The target is an ABM domain-containing protein from a Chloroflexia bacterium.

Target sequence: MAVAFVRDIPGVAPEVYDAIVAQMGLDEEPPVGLIVHAAGSFGENTWREIEVWDSREAWETFYRDRIVPAVVRVLVESVLDGPPPPEPEYMDVHDLIQ

Starting nanobody, numbered sequentially along the chain: QVQLQESGGGLVQPGGSLRLSCAASGSVSRVLDAGWYRQDPGKGRELVALIRILMSIEYAGSVKGRFTISRDNAKNTVYLEMSSLKPEDTAVYYCNARVLLRDGGLEDFWGQGTQVTVSS

Modelled complex:
Amino acid sequence: MAVAFVRDIPGVAPEVYDAIVAQMGLDEEPPVGLIVHAAGSFGENTWREIEVWDSREAWETFYRDRIVPAVVRVLVESVLDGPPPPEPEYMDVHDLIQ
Amino acid sequence: QVQLQESGGGLVQPGGSLRLSCAASGSVSRVLDAGWYRQDPGKGRELVALIRILMSIEYAGSVKGRFTISRDNAKNTVYLEMSSLKPEDTAVYYCNARVLLRDGGLEDFWGQGTQVTVSS
């Protein structure tokens, strides 16, 4: 079942986000199971990501196999040493129009 | 090269508390995602708690509200605080961690396990 959720990550600047994404090589190896990804600054000190994935398992696999190694390569100490983001509220996708 | 050492297990009465520790030593730059698993004899390891750098802490339903996972990045140590222990919590508890090595590598490690026994 496809899932949708929002992630609010404190303390991530657009330049830091861009560096992390560059490490993932998404043009050469696209994310498996990604349907929609939108990301940008929200409020004063929050990076917001809007995610729709084929399954929660596809998202968690991408987190483990692609995101964590990329964050480590950029050595983002505010992320590595900071508190984890709040738990997202996962929503089952009933209808998706693109 | 890297060793995860669990400690803090033992025998405790129902309703009691224990604090498990998992310390990473060796060529460790940083402990990243980590978790506690437990195993009954002849069965697979089941997840108890996960602590992750970019995702929320996760608990097994049977321990939620009673167990708390935490970390001390300066000591490369992960903790499991167990309260309101029940006989069904009796198991060998294992630490698993994804570790950033000093040479830049990422690897997963398991500890040797620590016995928790909750006597009736």

All structures and binding outcomes here are computed predictions, and none has been checked by experiment.

The first trial puts phenylalanine in place of the binder's Leu54, asparagine in place of Ser56 and glycine in place of Asp108. In this variant, the predicted bond with the target is weaker than in the starting design. Leu54 sits against the target's Tyr63 and Val79 and hydrogen bonds through its backbone to Arg7 and Tyr63. Ser56, also in CDR2, touches target Glu87, while Asp108 in CDR3 forms a salt bridge with target Arg64. The variant has no reliable pose, and the blame cannot be assigned to any single change.

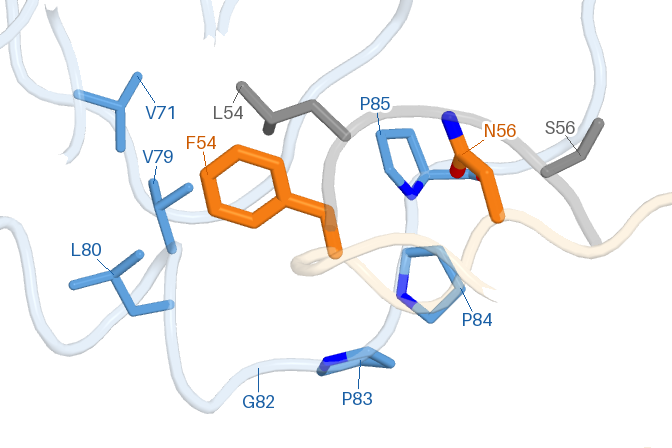
Phenylalanine for Leu54 and asparagine for Ser56, overlaid on the earlier pose near target Val79, Leu80 and Pro84, with old side chains gray, new ones orange and target residues blue. In every panel, a dashed line is a polar contact in that particular model; some don't hold up in repeat predictions, and the text doesn't count them.

Back on the starting design, the effect of serine in place of Asp33 is a reduction in predicted binding. This CDR1 aspartate lies against the target's Tyr63 and hydrogen bonds to it. The serine variant cannot be placed with confidence, but a shorter, neutral side chain plausibly makes a poorer partner for the tyrosine.

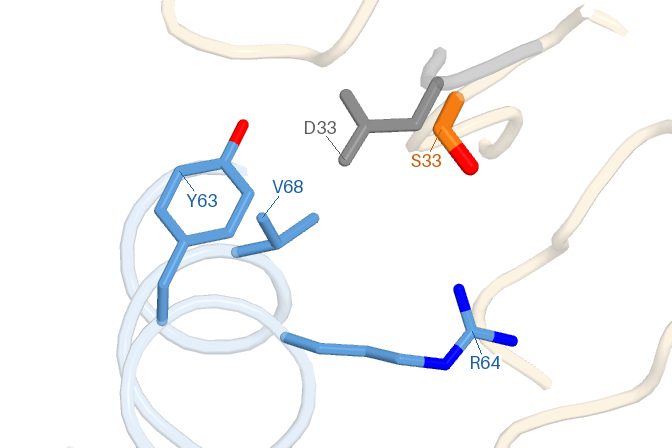
Serine for Asp33, overlaid on the earlier pose beside target Tyr63, Arg64 and Val68.

With arginine in place of Asp33, modelled binding is weaker than that of the starting design. No dependable pose emerges. Arginine has ample reach, but its side chain donates hydrogen bonds where aspartate accepts them, so it probably cannot play the same part at target Tyr63.

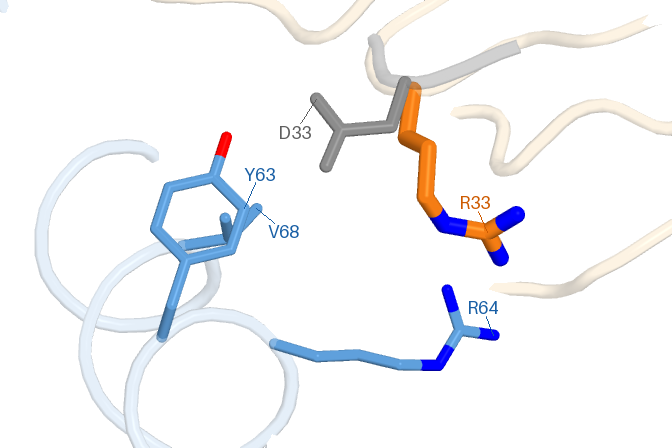
Arginine for Asp33, overlaid on the earlier pose near target Tyr63, Arg64 and Val68.

It would seem that serine in place of Arg98 leaves predicted affinity lower. This CDR3 arginine hydrogen bonds to the backbone of the target's Arg64, even though that brings like charges close together. Serine removes the repulsion but is probably too short to keep the bond, although the variant's placement is too uncertain to confirm this.

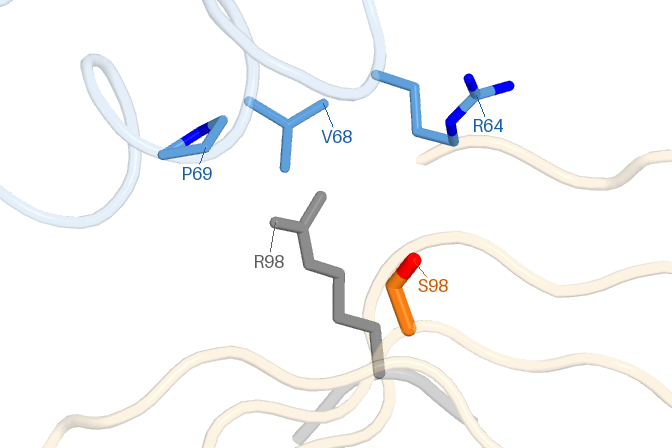
Serine for Arg98, with target Arg64, Val68 and Pro69.

In the variant with threonine in place of Arg98, the computed bond is weaker than in the starting design. Again there is no trustworthy pose. Threonine adds a methyl group to serine but little reach, which suggests that contact with the backbone of target Arg64 is worth more than relief from the nearby charge.

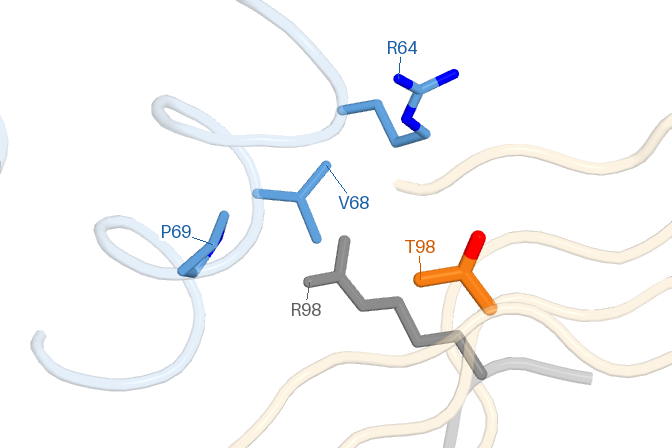
Threonine for Arg98, with target Arg64, Val68 and Pro69.

The next trial combines phenylalanine in place of Asp33 with proline in place of both Arg52 and Arg98. The predicted effect on binding, judged against the starting design, is a reduction. Arg52 in CDR2 rests on target Tyr63, so these changes remove side chains that hold both Tyr63 and Arg64. Proline can also distort a backbone. With no settled pose, these possible causes cannot be separated.

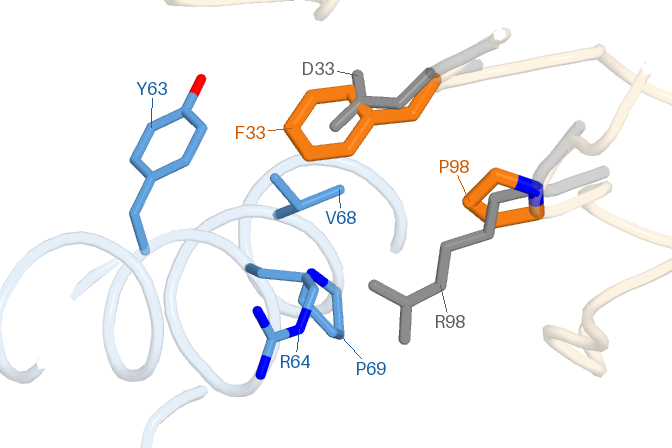
Phenylalanine for Asp33 and proline for Arg98, near target Tyr63, Arg64, Val68 and Pro69.

When leucine stands in place of Arg30, predicted binding is weaker than that of the starting design. This CDR1 arginine leans on the target's Leu80 and forms a salt bridge with Asp81. Leucine could in principle supply the nonpolar contact, but not the charge. That is the likely cost, though the model finds no convincing placement.

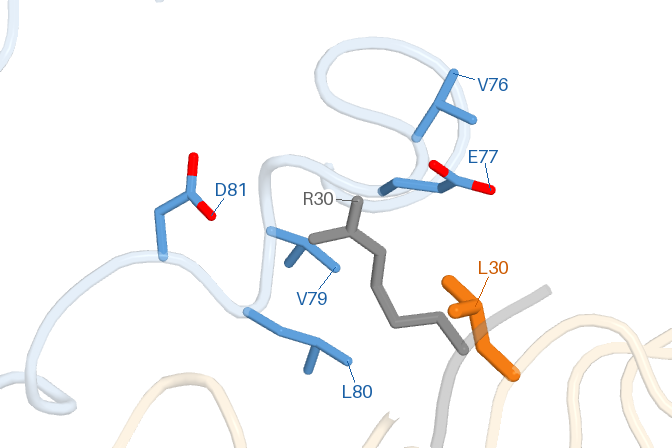
Leucine for Arg30, beside target Glu77, Leu80 and Asp81.

Isoleucine in place of Asp33 appears to leave computed affinity lower. Its side chain could touch the ring of target Tyr63 but cannot hydrogen bond, and the pose is unresolved. Small polar, positive and hydrophobic replacements have now each fallen short, pointing to a specific need for the carboxylate.

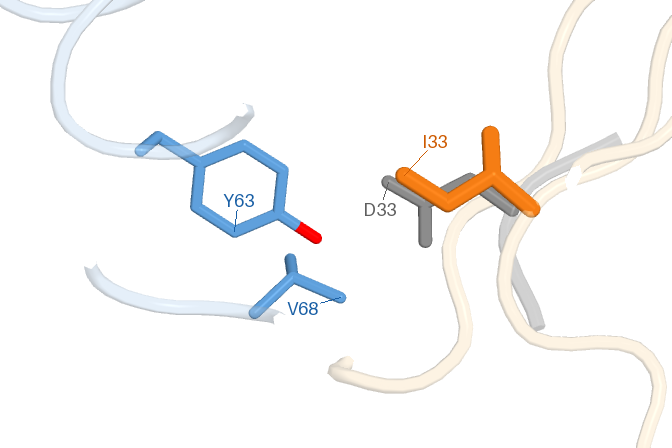
Isoleucine for Asp33, overlaid on the earlier pose beside target Tyr63 and Val68.

In the variant with tyrosine in place of Met55, the modelled bond is weaker than in the starting design. This CDR2 methionine nestles against the target's Trp59, Glu60 and Tyr63. A flexible chain may fit among those residues better than a rigid ring does, but there is no firm pose to check this against.

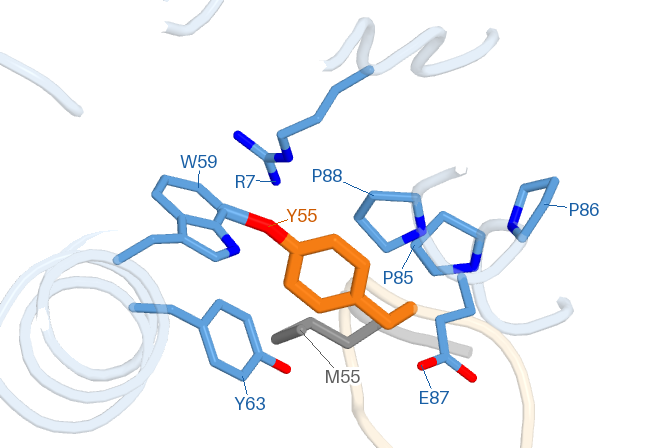
Tyrosine for Met55, with target Arg7, Trp59, Tyr63 and Glu87.

Another trial brings together leucine in place of Ile53, methionine in place of Leu100 and glutamate in place of Asp108. The effect on predicted binding, judged against the starting design, is an improvement. In CDR2, Ile53 touches target Val68 and makes a backbone hydrogen bond to Tyr63; leucine keeps Val68 and adds Leu80, but loses the bond. In CDR3, Leu100 meets only target Val72, whereas methionine also reaches Pro69 and Arg73. Glu108 makes no lasting contact, so the salt bridge to target Arg64 is gone, and the binder's Leu54 stops packing against Tyr63. Broader nonpolar contact may outweigh these losses, but no single change can take the credit. All three carry forward as the best design so far.

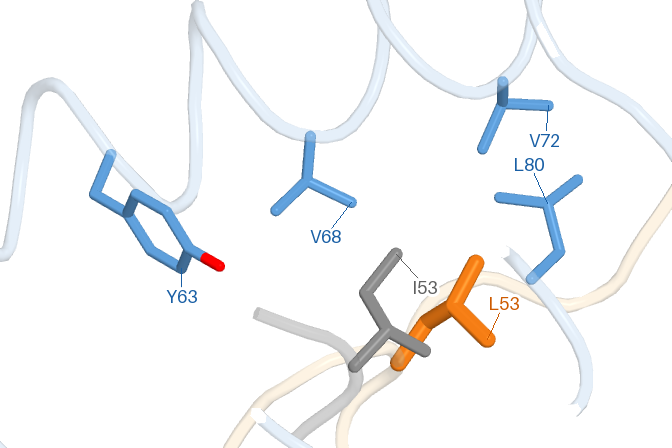
Leucine for Ile53, among target Tyr63, Val68, Val72 and Leu80.

With isoleucine back in place of Leu53, predicted binding is stronger than that of the best design so far. Position 53 gives up target Leu80, keeps Val68, gains Val71 and recovers its backbone hydrogen bond to Tyr63. The binder's Arg52 also picks up a salt bridge with target Glu60. Isoleucine branches close to the backbone, which may seat the loop better. It is kept, and the result implies that the previous gain came from Met100, Glu108 or both.

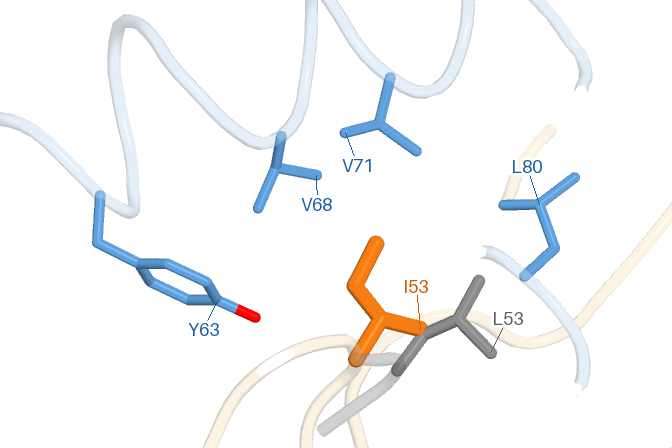
Isoleucine for Leu53, with the old binder overlaid on the new pose near target Tyr63, Val68, Val71 and Leu80.

It would seem that tyrosine in place of Arg30 leaves predicted affinity far lower than in the best design so far. The variant has no credible pose. Tyrosine offers a ring and a hydroxyl, but like leucine it cannot form the salt bridge to target Asp81, so both results suggest a need for positive charge.

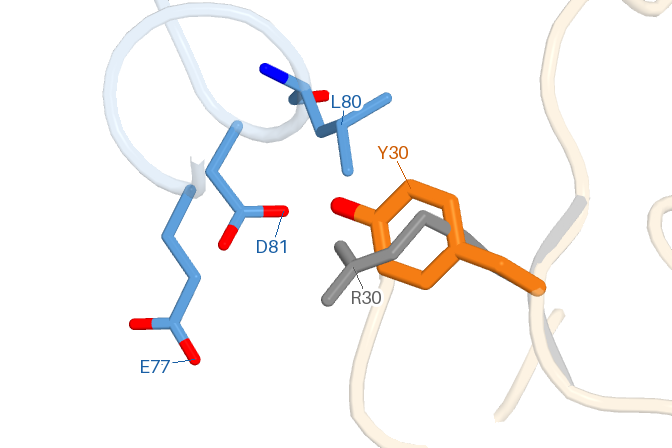
Tyrosine for Arg30, overlaid on the earlier pose near target Glu77, Leu80 and Asp81.

In the variant with tryptophan in place of Arg98, the computed bond is much weaker than in the best design so far. Here the arginine both lies along target Arg64 and hydrogen bonds to its backbone, while the variant cannot be positioned reliably. Since a large ring fares poorly, as the small side chains do, arginine's flexible reach and donor tip probably matter more than bulk.

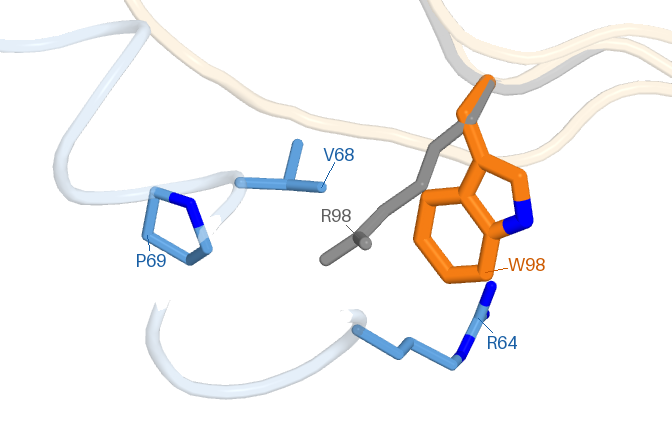
Tryptophan for Arg98, overlaid on the earlier pose beside target Arg64, Val68 and Pro69.

The effect of proline in place of Ser56, judged against the best design so far, is a large improvement in predicted binding. Serine touches only the target's Glu87; proline keeps that contact and adds Pro86. Over in CDR3, the binder's Leu106 gains contact with target Val68. Proline's nonpolar ring suits this proline-rich stretch of the target, and its rigidity may also hold CDR2 in a favorable shape. Pro56 is carried forward.

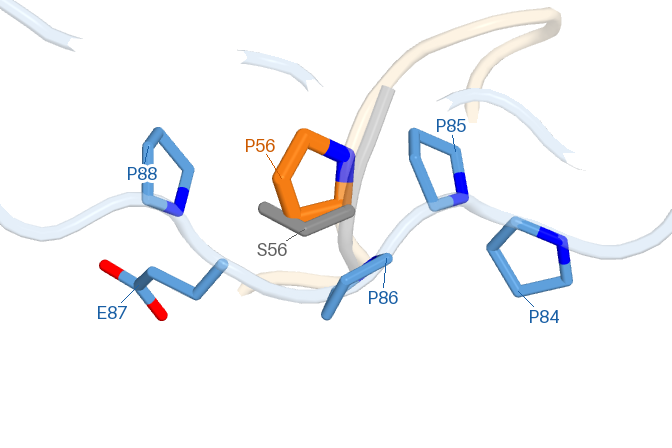
Proline for Ser56, alongside the target loop from Pro84 to Pro88.

With leucine back in place of Met100, modelled binding is about on par with that of the best design so far. Methionine now touches target Val72 and Leu75, and leucine keeps only Val72. Meanwhile the binder's Leu32 gains contact with Val72, and Leu106 loses Val68. These exchanges seem to balance, so either hydrophobic side chain serves in this background. Met100 stays.

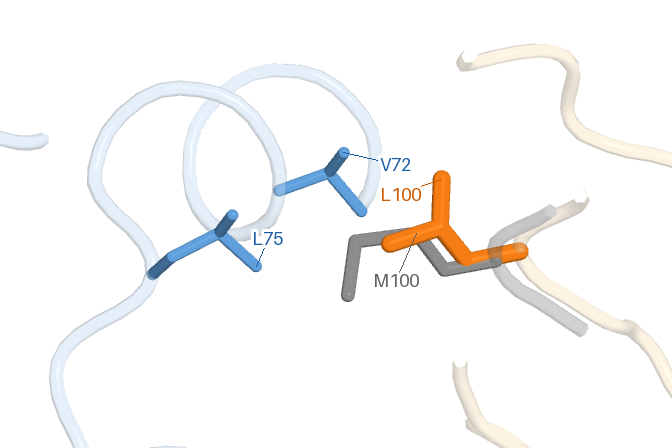
Leucine for Met100, next to target Val72 and Leu75.

Arginine in place of Ile53 appears to leave predicted affinity far lower than in the best design so far. It forms a salt bridge with target Glu77, but isoleucine's contact with Val71 and backbone bond to Tyr63 disappear, and the pose shifts. The binder's Arg30 leaves target Asp81 to touch Val72 and hydrogen bond to the backbone of Val72 and Leu75, while Asp33 loses Tyr63 altogether. A charged side chain at this nonpolar spot apparently moves the binder off better anchors, so Ile53 stays.

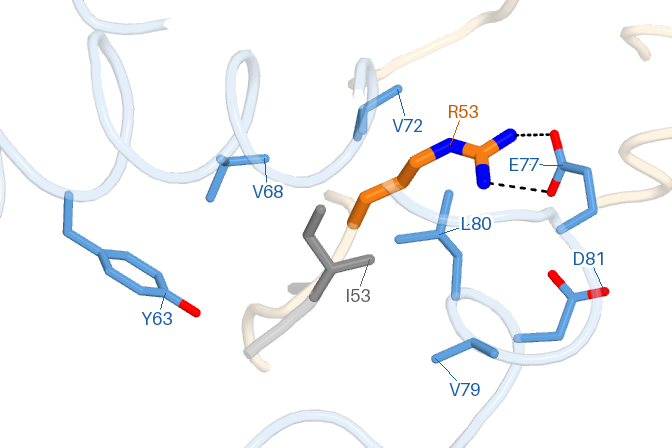
Arginine for Ile53, with target Tyr63, Val68, Glu77 and Asp81.

The best design overall carries Pro56, Met100 and Glu108. It has a confidently modelled interface and is predicted to bind far better than the starting nanobody.

Final sequence: QVQLQESGGGLVQPGGSLRLSCAASGSVSRVLDAGWYRQDPGKGRELVALIRILMPIEYAGSVKGRFTISRDNAKNTVYLEMSSLKPEDTAVYYCNARVMLRDGGLEEFWGQGTQVTVSS

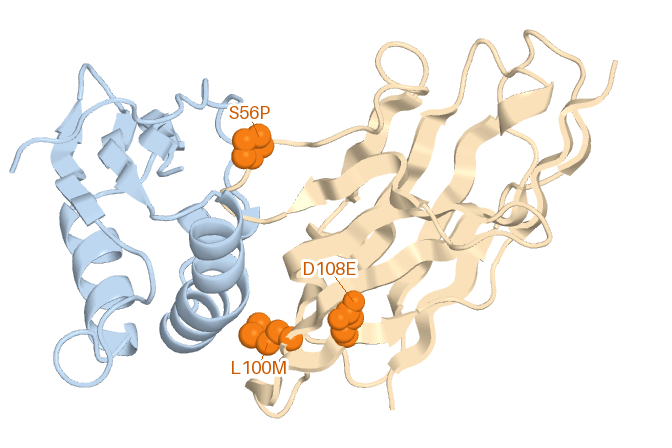
The final complex, with the target pale blue, the binder pale orange and the side chains that differ from the start as orange spheres.

The predictions favor a binder built around the target's Tyr63. That means a carboxylate at binder position 33 to hydrogen bond with it, isoleucine at 53 to meet Val71 and keep the backbone bond to Tyr63, and flexible methionine at 55 against Tyr63 and Trp59. Binder Arg52 and Leu54 support this patch through target Glu60, Arg7 and Val79, though neither is tested alone. Around it, the models prefer arginine at 30 for target Glu77 and Asp81, arginine at 98 for the backbone of Arg64, proline at 56 against Pro86 and Glu87, and methionine or leucine at 100 on Val72. The salt bridge from position 108 looks dispensable.

They disfavor replacing Asp33, Arg30 or Arg98 with any of the side chains tried, putting tyrosine at 55, or putting arginine at 53, where a new salt bridge comes at the expense of the existing network.